# Tuning a minibinder against a restriction-modification specificity protein

How does a small protein grip a long, greasy surface with charges along its edges? Hydrophobic side chains have to fit closely enough to exclude water, while polar groups need either a partner or a route to solvent. That is the problem posed by this largely helical site on a type I restriction modification DNA specificity domain-containing protein from Bacteroidales.

The target sequence, which may be one domain of the protein: MGYLDDYMFDGEYITWTTDGANAGTVFYRKGKFNCTNVCGTLKIQPKFGCYFVSLVLQQATQKYVSFNLANPKLMNNIMASIKIKMPDIEMQKQLSKIFQTLDSCLLVHQRTCDMYSREKQYLLCQMFI

The starting 63-residue minibinder: NNAIVNFDEDDKDLLALLETGMKRLRGLIFFFSARSSGESKKSAKALKKALKLLKKAYKKIKQ

Computed backbone of the complex, before any changes:
């Protein structure tokens, strides 16, 4: 008998962290995935893309995360009340591709910076031993 | 800044995202253009195309 609960969700979703230091962080999910008990989910309807919606939501959620609490939160009822304005679906798809290009190059830039930081650390250790 | 007087609050998040995107694209174009590797040049070319498209989208949405 296989494990029937290897994943709880299959499809196109937006998820967010509901509690903790990363509360209000928004993710785009496509395919099979699981969520923790500190993870909210939004099912994306077919007429709305997509990755770009998650980016606008990420921008919008920051002002709704509870402030000055020991455990920051963004709960379902607050998330559901957030209003965002979106362009048409074809523009959303175009913007998704643009920001995916940006994200890929940001990752390359970050890896390059990390490599130089590690190399500098190594060289400084060699010079001052 | 000069387009904000009658702006819907919901539009602020969308426009801010696009503005931040353009700033980041410009910075990355500078970074990769200063390097001589083929991969850096390929990245810079892709980023310049992305910036051109993002500027067009920004103007259309703001209009």
């Amino acid at each position: 008998m296989g494990y029937l609960d290897d994943y709880m969700f299959d499809g196109e979703y937006i998820t967010w962290t509901t509690d903790g230091a990363n509360a209000g962080t928004v993710f785009y999910r496509k395919g099979k995935f699981n969520c923790t008990n500190v993870c909210g989910t939004l099912k994306i309807q077919p007429k709305f893309g997509c990755y770009f919606v998650s980016l606008v939501l990420q921008q919008a959620t920051q002002k709704y995360v509870s402030f000055n609490l020991a455990n920051p939160k963004l709960m379902n009822n607050i998330m559901a009340s957030i209003k965002i304005k979106m362009p048409d679906i074809e523009m959303q798809k175009q913007l998704s591709k643009i920001f995916q290009t940006l994200d890929s190059c940001l990752l390359v830039h970050q890896r390059t910076c990390d490599m130089y930081s590690r190399e500098k650390q190594y060289l400084l250790c060699q010079m001052f031993i | 800044n000069n387009a904000i007087v009658n702006f819907d609050e919901d539009d602020k998040d969308l426009l801010a995202l696009l503005e931040t995107g353009m700033k980041r694209l410009r910075g990355l174009i500078f970074f990769f253009s200063a390097r001589s590797s083929g991969e850096s040049k390929k990245s810079a070319k892709a980023l310049k195309k992305a910036l051109k498209l993002l500027k067009k989208a920004y103007k259309k949405i703001k209009q």

Every structure here is computed, and every verdict on binding is a prediction drawn from the modelled interface, not a measurement.

The binder has an N-terminal loop followed by two helices, both lying against the target. At each step a script mutates the incumbent, the best design so far, and the variant is compared with it. Mutations always refer to the binder.

Step 1. Leu28→Arg with Phe31→Ile makes a far poorer predicted binder, and the starting design stays. In helix 1, Leu28 rests on the target's Cys105, Leu106 and His109, and Phe31 on its His109 and Thr112. The variant has no reliable placement, so its contacts are unknown. Forcing a charge onto a mostly nonpolar patch is a plausible cause, though the mutations are not tested separately.

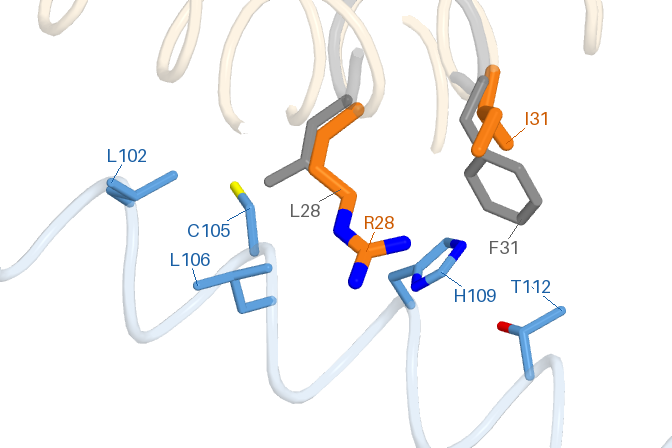
Leu28→Arg and Phe31→Ile, laid onto the earlier pose near the target's Cys105, Leu106, His109 and Thr112, with old side chains gray, new ones orange and target residues blue. Dashes in these pictures mark polar contacts in a single prediction; the description keeps to bonds found in a majority of the models.

Step 2. Asp13→Pro is expected to help, and the variant becomes the incumbent. Near the start of helix 1, Asp13 touches the target's Gln59 and Ala60 and forms a salt bridge with its Lys63. Proline keeps the packing and adds the target's Ile84, while the binder's Asp10 takes over the salt bridge. Proline is often comfortable in a helix's first turn, and here it may supply nonpolar surface without sacrificing the charge pair.

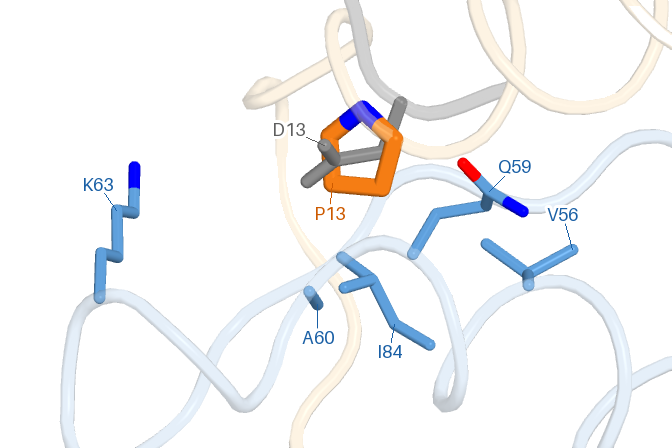
Asp13→Pro with the target's Val56, Gln59, Ala60, Lys63 and Ile84.

Step 3. Ala3→Asn and Ile61→Val leave predicted affinity about level, so neither is kept. Loop position 3 grazes the target's Lys43 before and after. At the end of helix 2, Val61 makes a backbone hydrogen bond to the target's Lys85, which isoleucine only brushes. Packing lost elsewhere, including on the target's Phe99, may cancel any benefit.

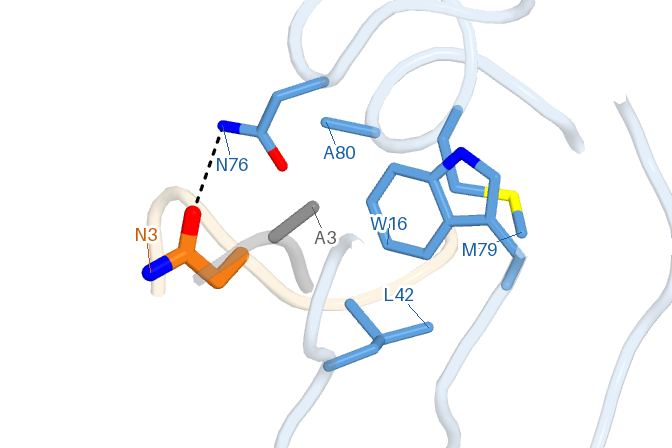
Ala3→Asn with the target's Trp16, Leu42, Asn76, Met79 and Ala80.

Step 4. With Glu9→Asp and Ala16→Ser, the model finds binding about as likely as before, and the incumbent holds. Loop position 9 goes from no lasting contact to skimming the target's Lys83. In helix 1, Ser16 hydrogen-bonds to the target's Gln59, where alanine simply packs. Water competes for such bonds, which may explain the lack of gain.

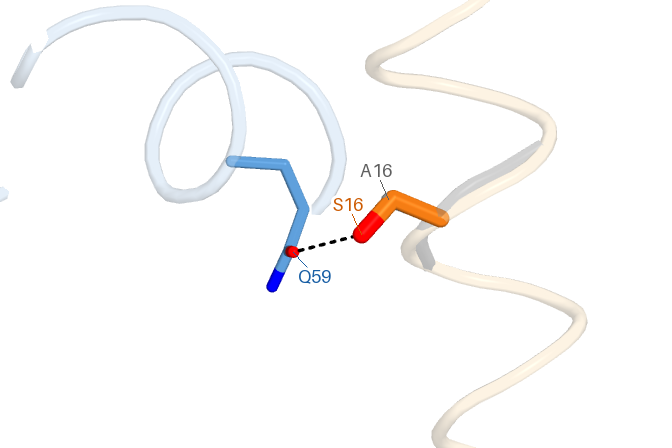
Ala16→Ser beside the target's Gln59.

Step 5. Ser43→Tyr and Lys56→Ala, both in helix 2, raise predicted affinity and are carried forward together. Ser43 has no stable contact, but tyrosine reaches the target's Cys105 and Val108. The binder's Phe31 and Phe32 also recover contacts, lost in step 2, with the target's Thr112 and Val108 respectively. Position 56 stays off the interface, so the ring covering nonpolar surface is the likelier explanation, although no variant isolates it.

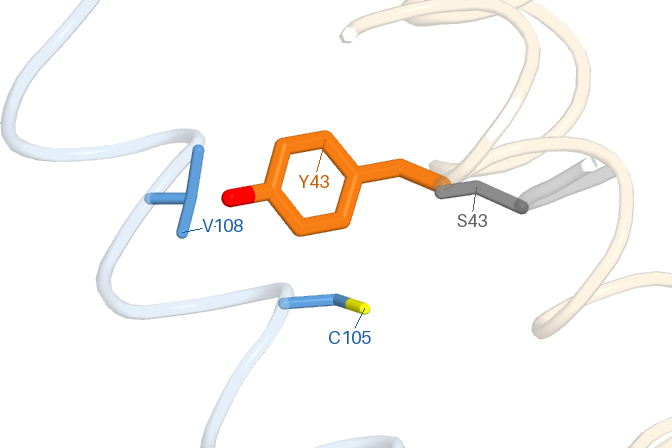
Ser43→Tyr with the target's Cys105 and Val108.

Step 6. Leu17→Phe plus Arg35→Leu is expected to hurt and is dropped. Leu17, in helix 1, nestles among the target's Phe52, Leu55, Val56 and Phe99. Phenylalanine keeps these and adds Gln59, but the binder's Pro13 loses packing and its Asp10 loses the salt bridge, suggesting that the ring crowds this end. Meanwhile, loop position 35 trades a hydrogen bond to the target's Tyr116 for nonpolar contact. Either mutation could be responsible.

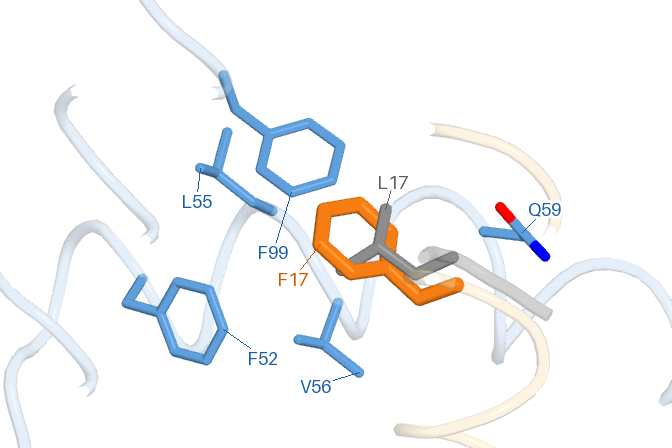
Leu17→Phe with the target's Phe52, Leu55, Val56, Gln59 and Phe99.

Step 7. Leu17→Pro is much less likely to bind, by the model, and is set aside. No trustworthy complex emerges. Proline lacks leucine's reach into the hydrophobic cluster around the target's Phe52 and Phe99. It also lacks a backbone NH, which this position, deeper into the helix than Pro13, probably needs.

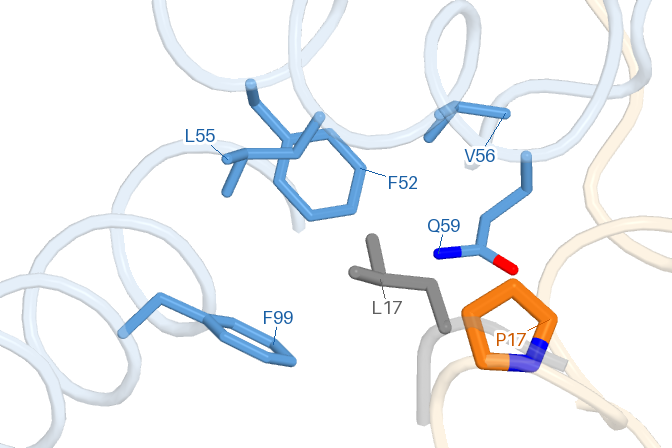
Leu17→Pro, laid onto the earlier pose, with the target's Phe52, Leu55, Val56, Gln59 and Phe99.

Step 8. Asp8→Ile with Leu47→Arg lowers predicted affinity, so the incumbent remains. Loop residue Asp8 lies against the target's Lys83, and Leu47 in helix 2 against its Cys105. Neither replacement holds a contact. Each reverses the local chemistry, removing an acid beside a lysine or putting a charge by a nonpolar patch, and the cost cannot be divided between them.

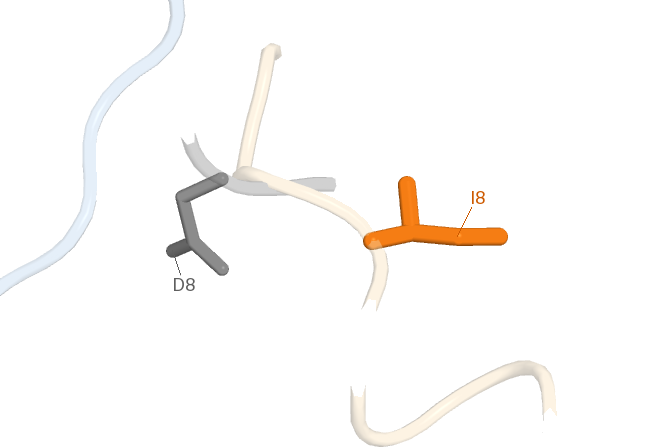
Asp8→Ile, with the old binder laid onto the new pose and no target residue near enough to draw.

Step 9. Ile4→Met and Leu53→Lys make no clear difference to predicted binding and are not adopted. Ile4, in the loop, sits on the target's Leu42, Met79 and Ala80, and methionine lets go of them, hinting that this grip is dispensable. In helix 2, Lys53 meets the target's Ile98 as leucine does, presumably using its hydrocarbon stem while the charge stays in water.

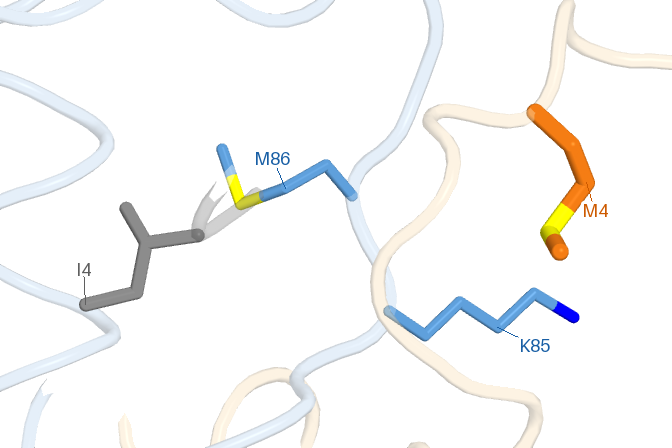
Ile4→Met, with the old binder laid onto the new pose, and the target's Lys85 and Met86.

Step 10. Phe7→Val is expected neither to help nor to hurt, and the incumbent stands. This loop phenylalanine only skims the target's Ile84 and Met86, and valine only skims its Lys83. The ring apparently has little to lose.

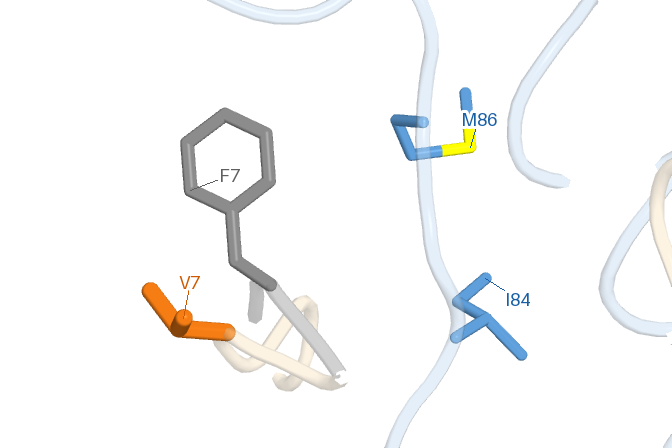
Phe7→Val with the target's Ile84 and Met86.

Step 11. Gly21→Tyr sharply lowers predicted affinity and is discarded. In helix 1, glycine makes glancing contact with the target's Phe99 and Leu102. Tyrosine presses on both and hydrogen-bonds to its Asp103, which looks attractive in isolation. But the binder shifts, and its Leu18, Arg24 and Leu28 each lose packing. Glycine's small size probably lets the helix lie close, whereas the ring acts as a wedge.

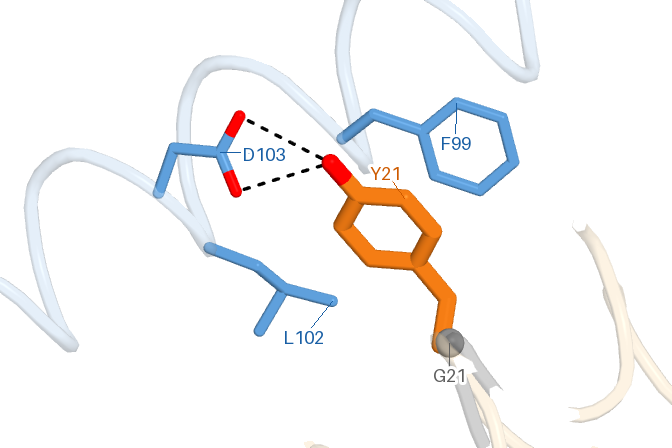
Gly21→Tyr with the target's Phe99, Leu102 and Asp103.

Step 12. Asn2→Thr gives an about equally good predicted binder and is not retained. Near the tip of the loop, both small polar residues merely brush the target around Lys43, so little seems to be at stake.

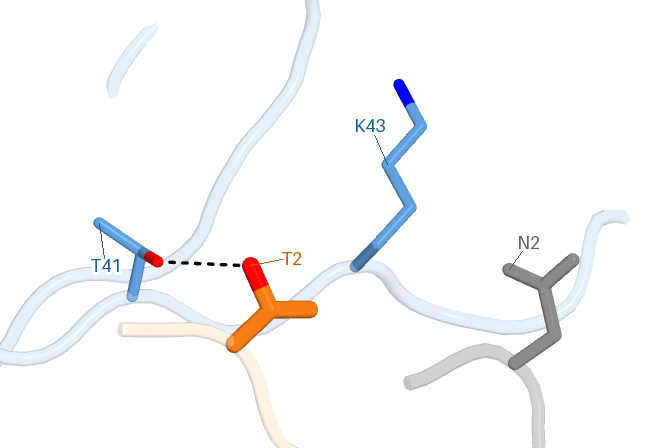
Asn2→Thr, with the old binder laid onto the new pose, near the target's Thr41 and Lys43.

Step 13. After Leu25→Ile, predicted affinity is essentially unchanged, and leucine stays. Both isomers reach from helix 1 to the target's Leu102, suggesting that this contact accepts either branching pattern.

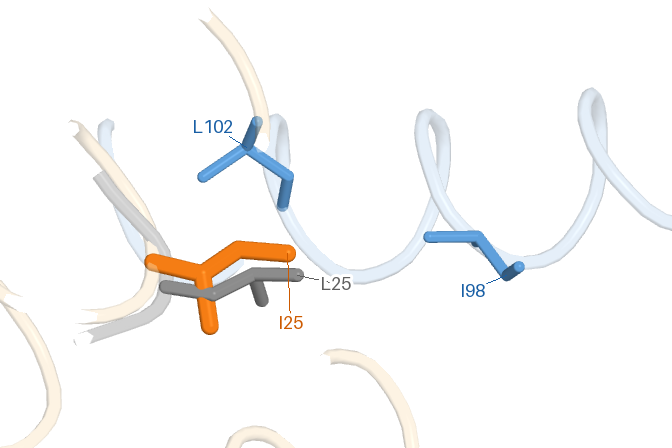
Leu25→Ile with the target's Ile98 and Leu102.

Step 14. Asp10→Asn and Phe31→Leu come out roughly even with the incumbent in predicted binding, so it keeps its place. Loop position 10 gives up its salt bridge to the target's Lys63 but hydrogen-bonds to the backbone of its Lys83 and Lys85, perhaps in compensation. Leu31 retains the target's His109 while losing Thr112. A ring is apparently optional here, which adds to the suspicion that Leu28→Arg causes the trouble in step 1.

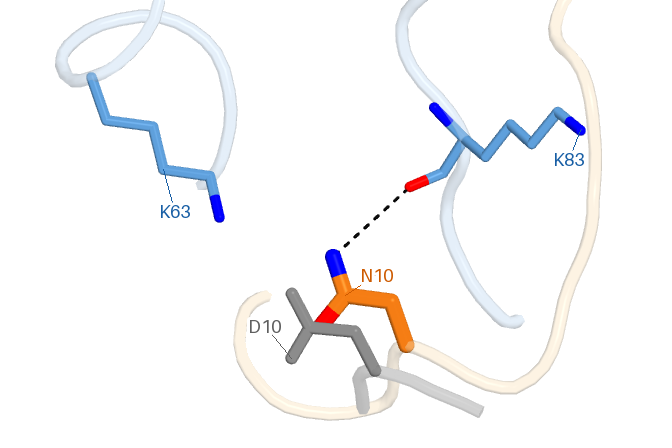
Asp10→Asn with the target's Lys63 and Lys83.

Step 15. Ala3→Asn and Ile4→Met, now combined, leave the variant about as likely to bind, by the model, and are passed over. Asn3 gains faint contacts around the target's Leu42, while Met4 leaves isoleucine's patch for the target's Gln45. The loop seems to have several comparable ways to settle.

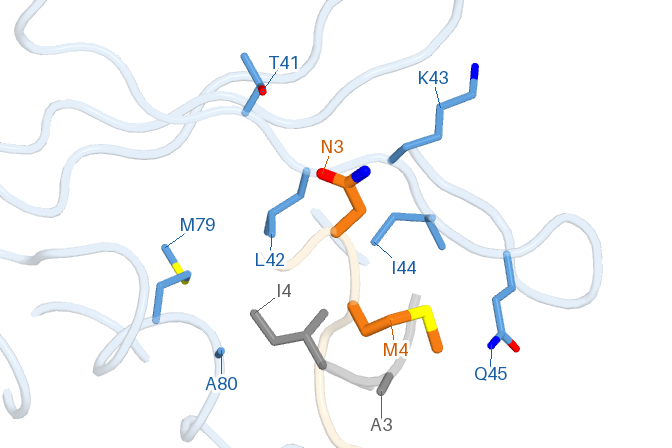
Ile4→Met and Ala3→Asn with the target's Thr41 through Gln45, Met79 and Ala80.

Step 16. Leu54→Glu with Ile61→Thr, both in helix 2, yields a poorer predicted binder and goes no further. Glu54 still lies on the target's Ile98 and Phe99, but brings a carboxylate to a surface that cannot pair with it. Thr61 swaps light contact with the target's Met91 and Leu95 for packing and a backbone hydrogen bond at its Lys85. The cost of shielding glutamate from water is the likelier cause, though threonine may contribute.

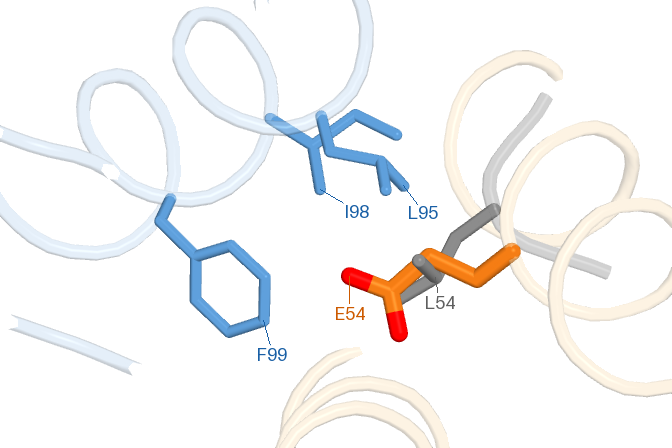
Leu54→Glu with the target's Leu95, Ile98 and Phe99.

Step 17. Ile4→Met with Lys60→Ala has little effect on predicted affinity, and the incumbent is unchanged. This time Met4 stays loosely beside the target's Leu42, Met79 and Ala80. Late in helix 2, alanine gives up lysine's slight contact with the target's Met91. Both positions appear peripheral.

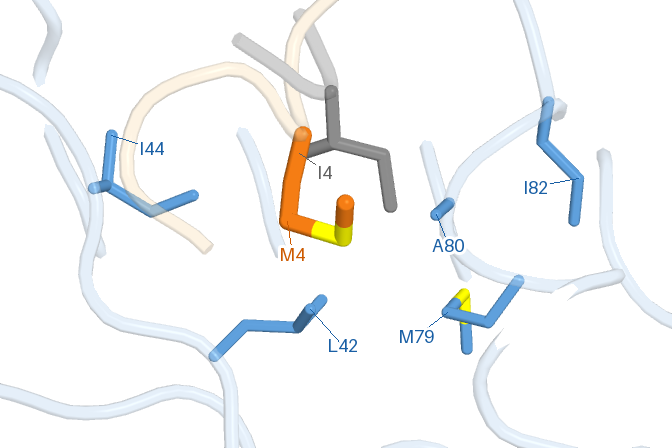
Ile4→Met with the target's Leu42, Ile44, Met79, Ala80 and Ile82.

Step 18. Asn2→Tyr and Leu14→Lys are together expected to hurt severely and are rejected. The model cannot place this variant with confidence. Asn2 only grazes the target, whereas Leu14 in helix 1 fits against its Phe52, Val56 and Pro87. A charge in that hydrophobic cluster is the natural suspect, but the bulky tyrosine is not ruled out.

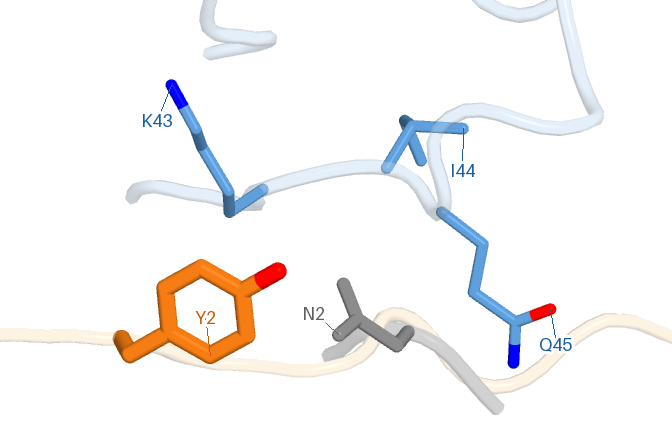
Asn2→Tyr, laid onto the earlier pose, with the target's Lys43, Ile44 and Gln45.

The best design overall is the one from step 5, carrying Asp13→Pro, Ser43→Tyr and Lys56→Ala. It is a far better predicted binder than the start, and its interface is modelled with confidence.

Its sequence: NNAIVNFDEDDKPLLALLETGMKRLRGLIFFFSARSSGESKKYAKALKKALKLLKAAYKKIKQ

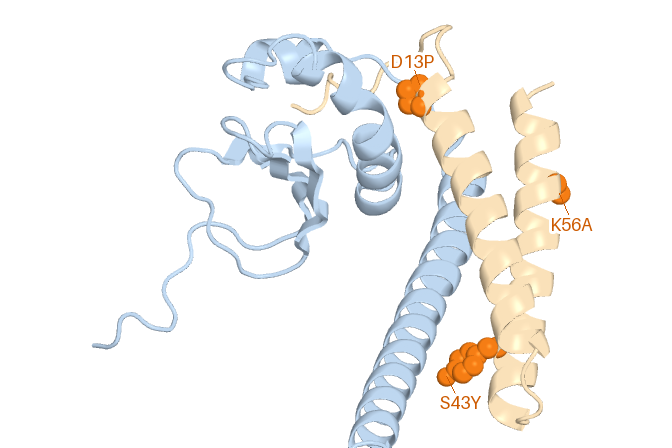
The whole final complex, with the target pale blue, the binder pale orange and side chains that differ from the start as orange spheres.

For this target, the predictions favor a close-fitting hydrophobic face. The binder's Leu14, Leu17 and Leu18 cover the target's patch of Phe52, Val56, Leu95 and Phe99. Further along, the binder's Leu25, Leu28, Leu47 and Leu54 follow the target's helix from Ile98 to His109. The best design also has proline at binder position 13, near the target's Ala60 and Ile84, and tyrosine at 43, over its Cys105 and Val108. At the margins, the binder's Asp10 and Arg35 supply polar partners for the target's Lys63 and Tyr116.

The model tolerates similar hydrophobic residues at binder positions 25 and 31, lysine at 53, and several substitutions in the N-terminal loop. It disfavors bulk in place of Gly21 and proline at 17. On the less certain evidence of paired mutations, it also argues against a larger ring at 17 and against charges at 14, 28, 47 and 54.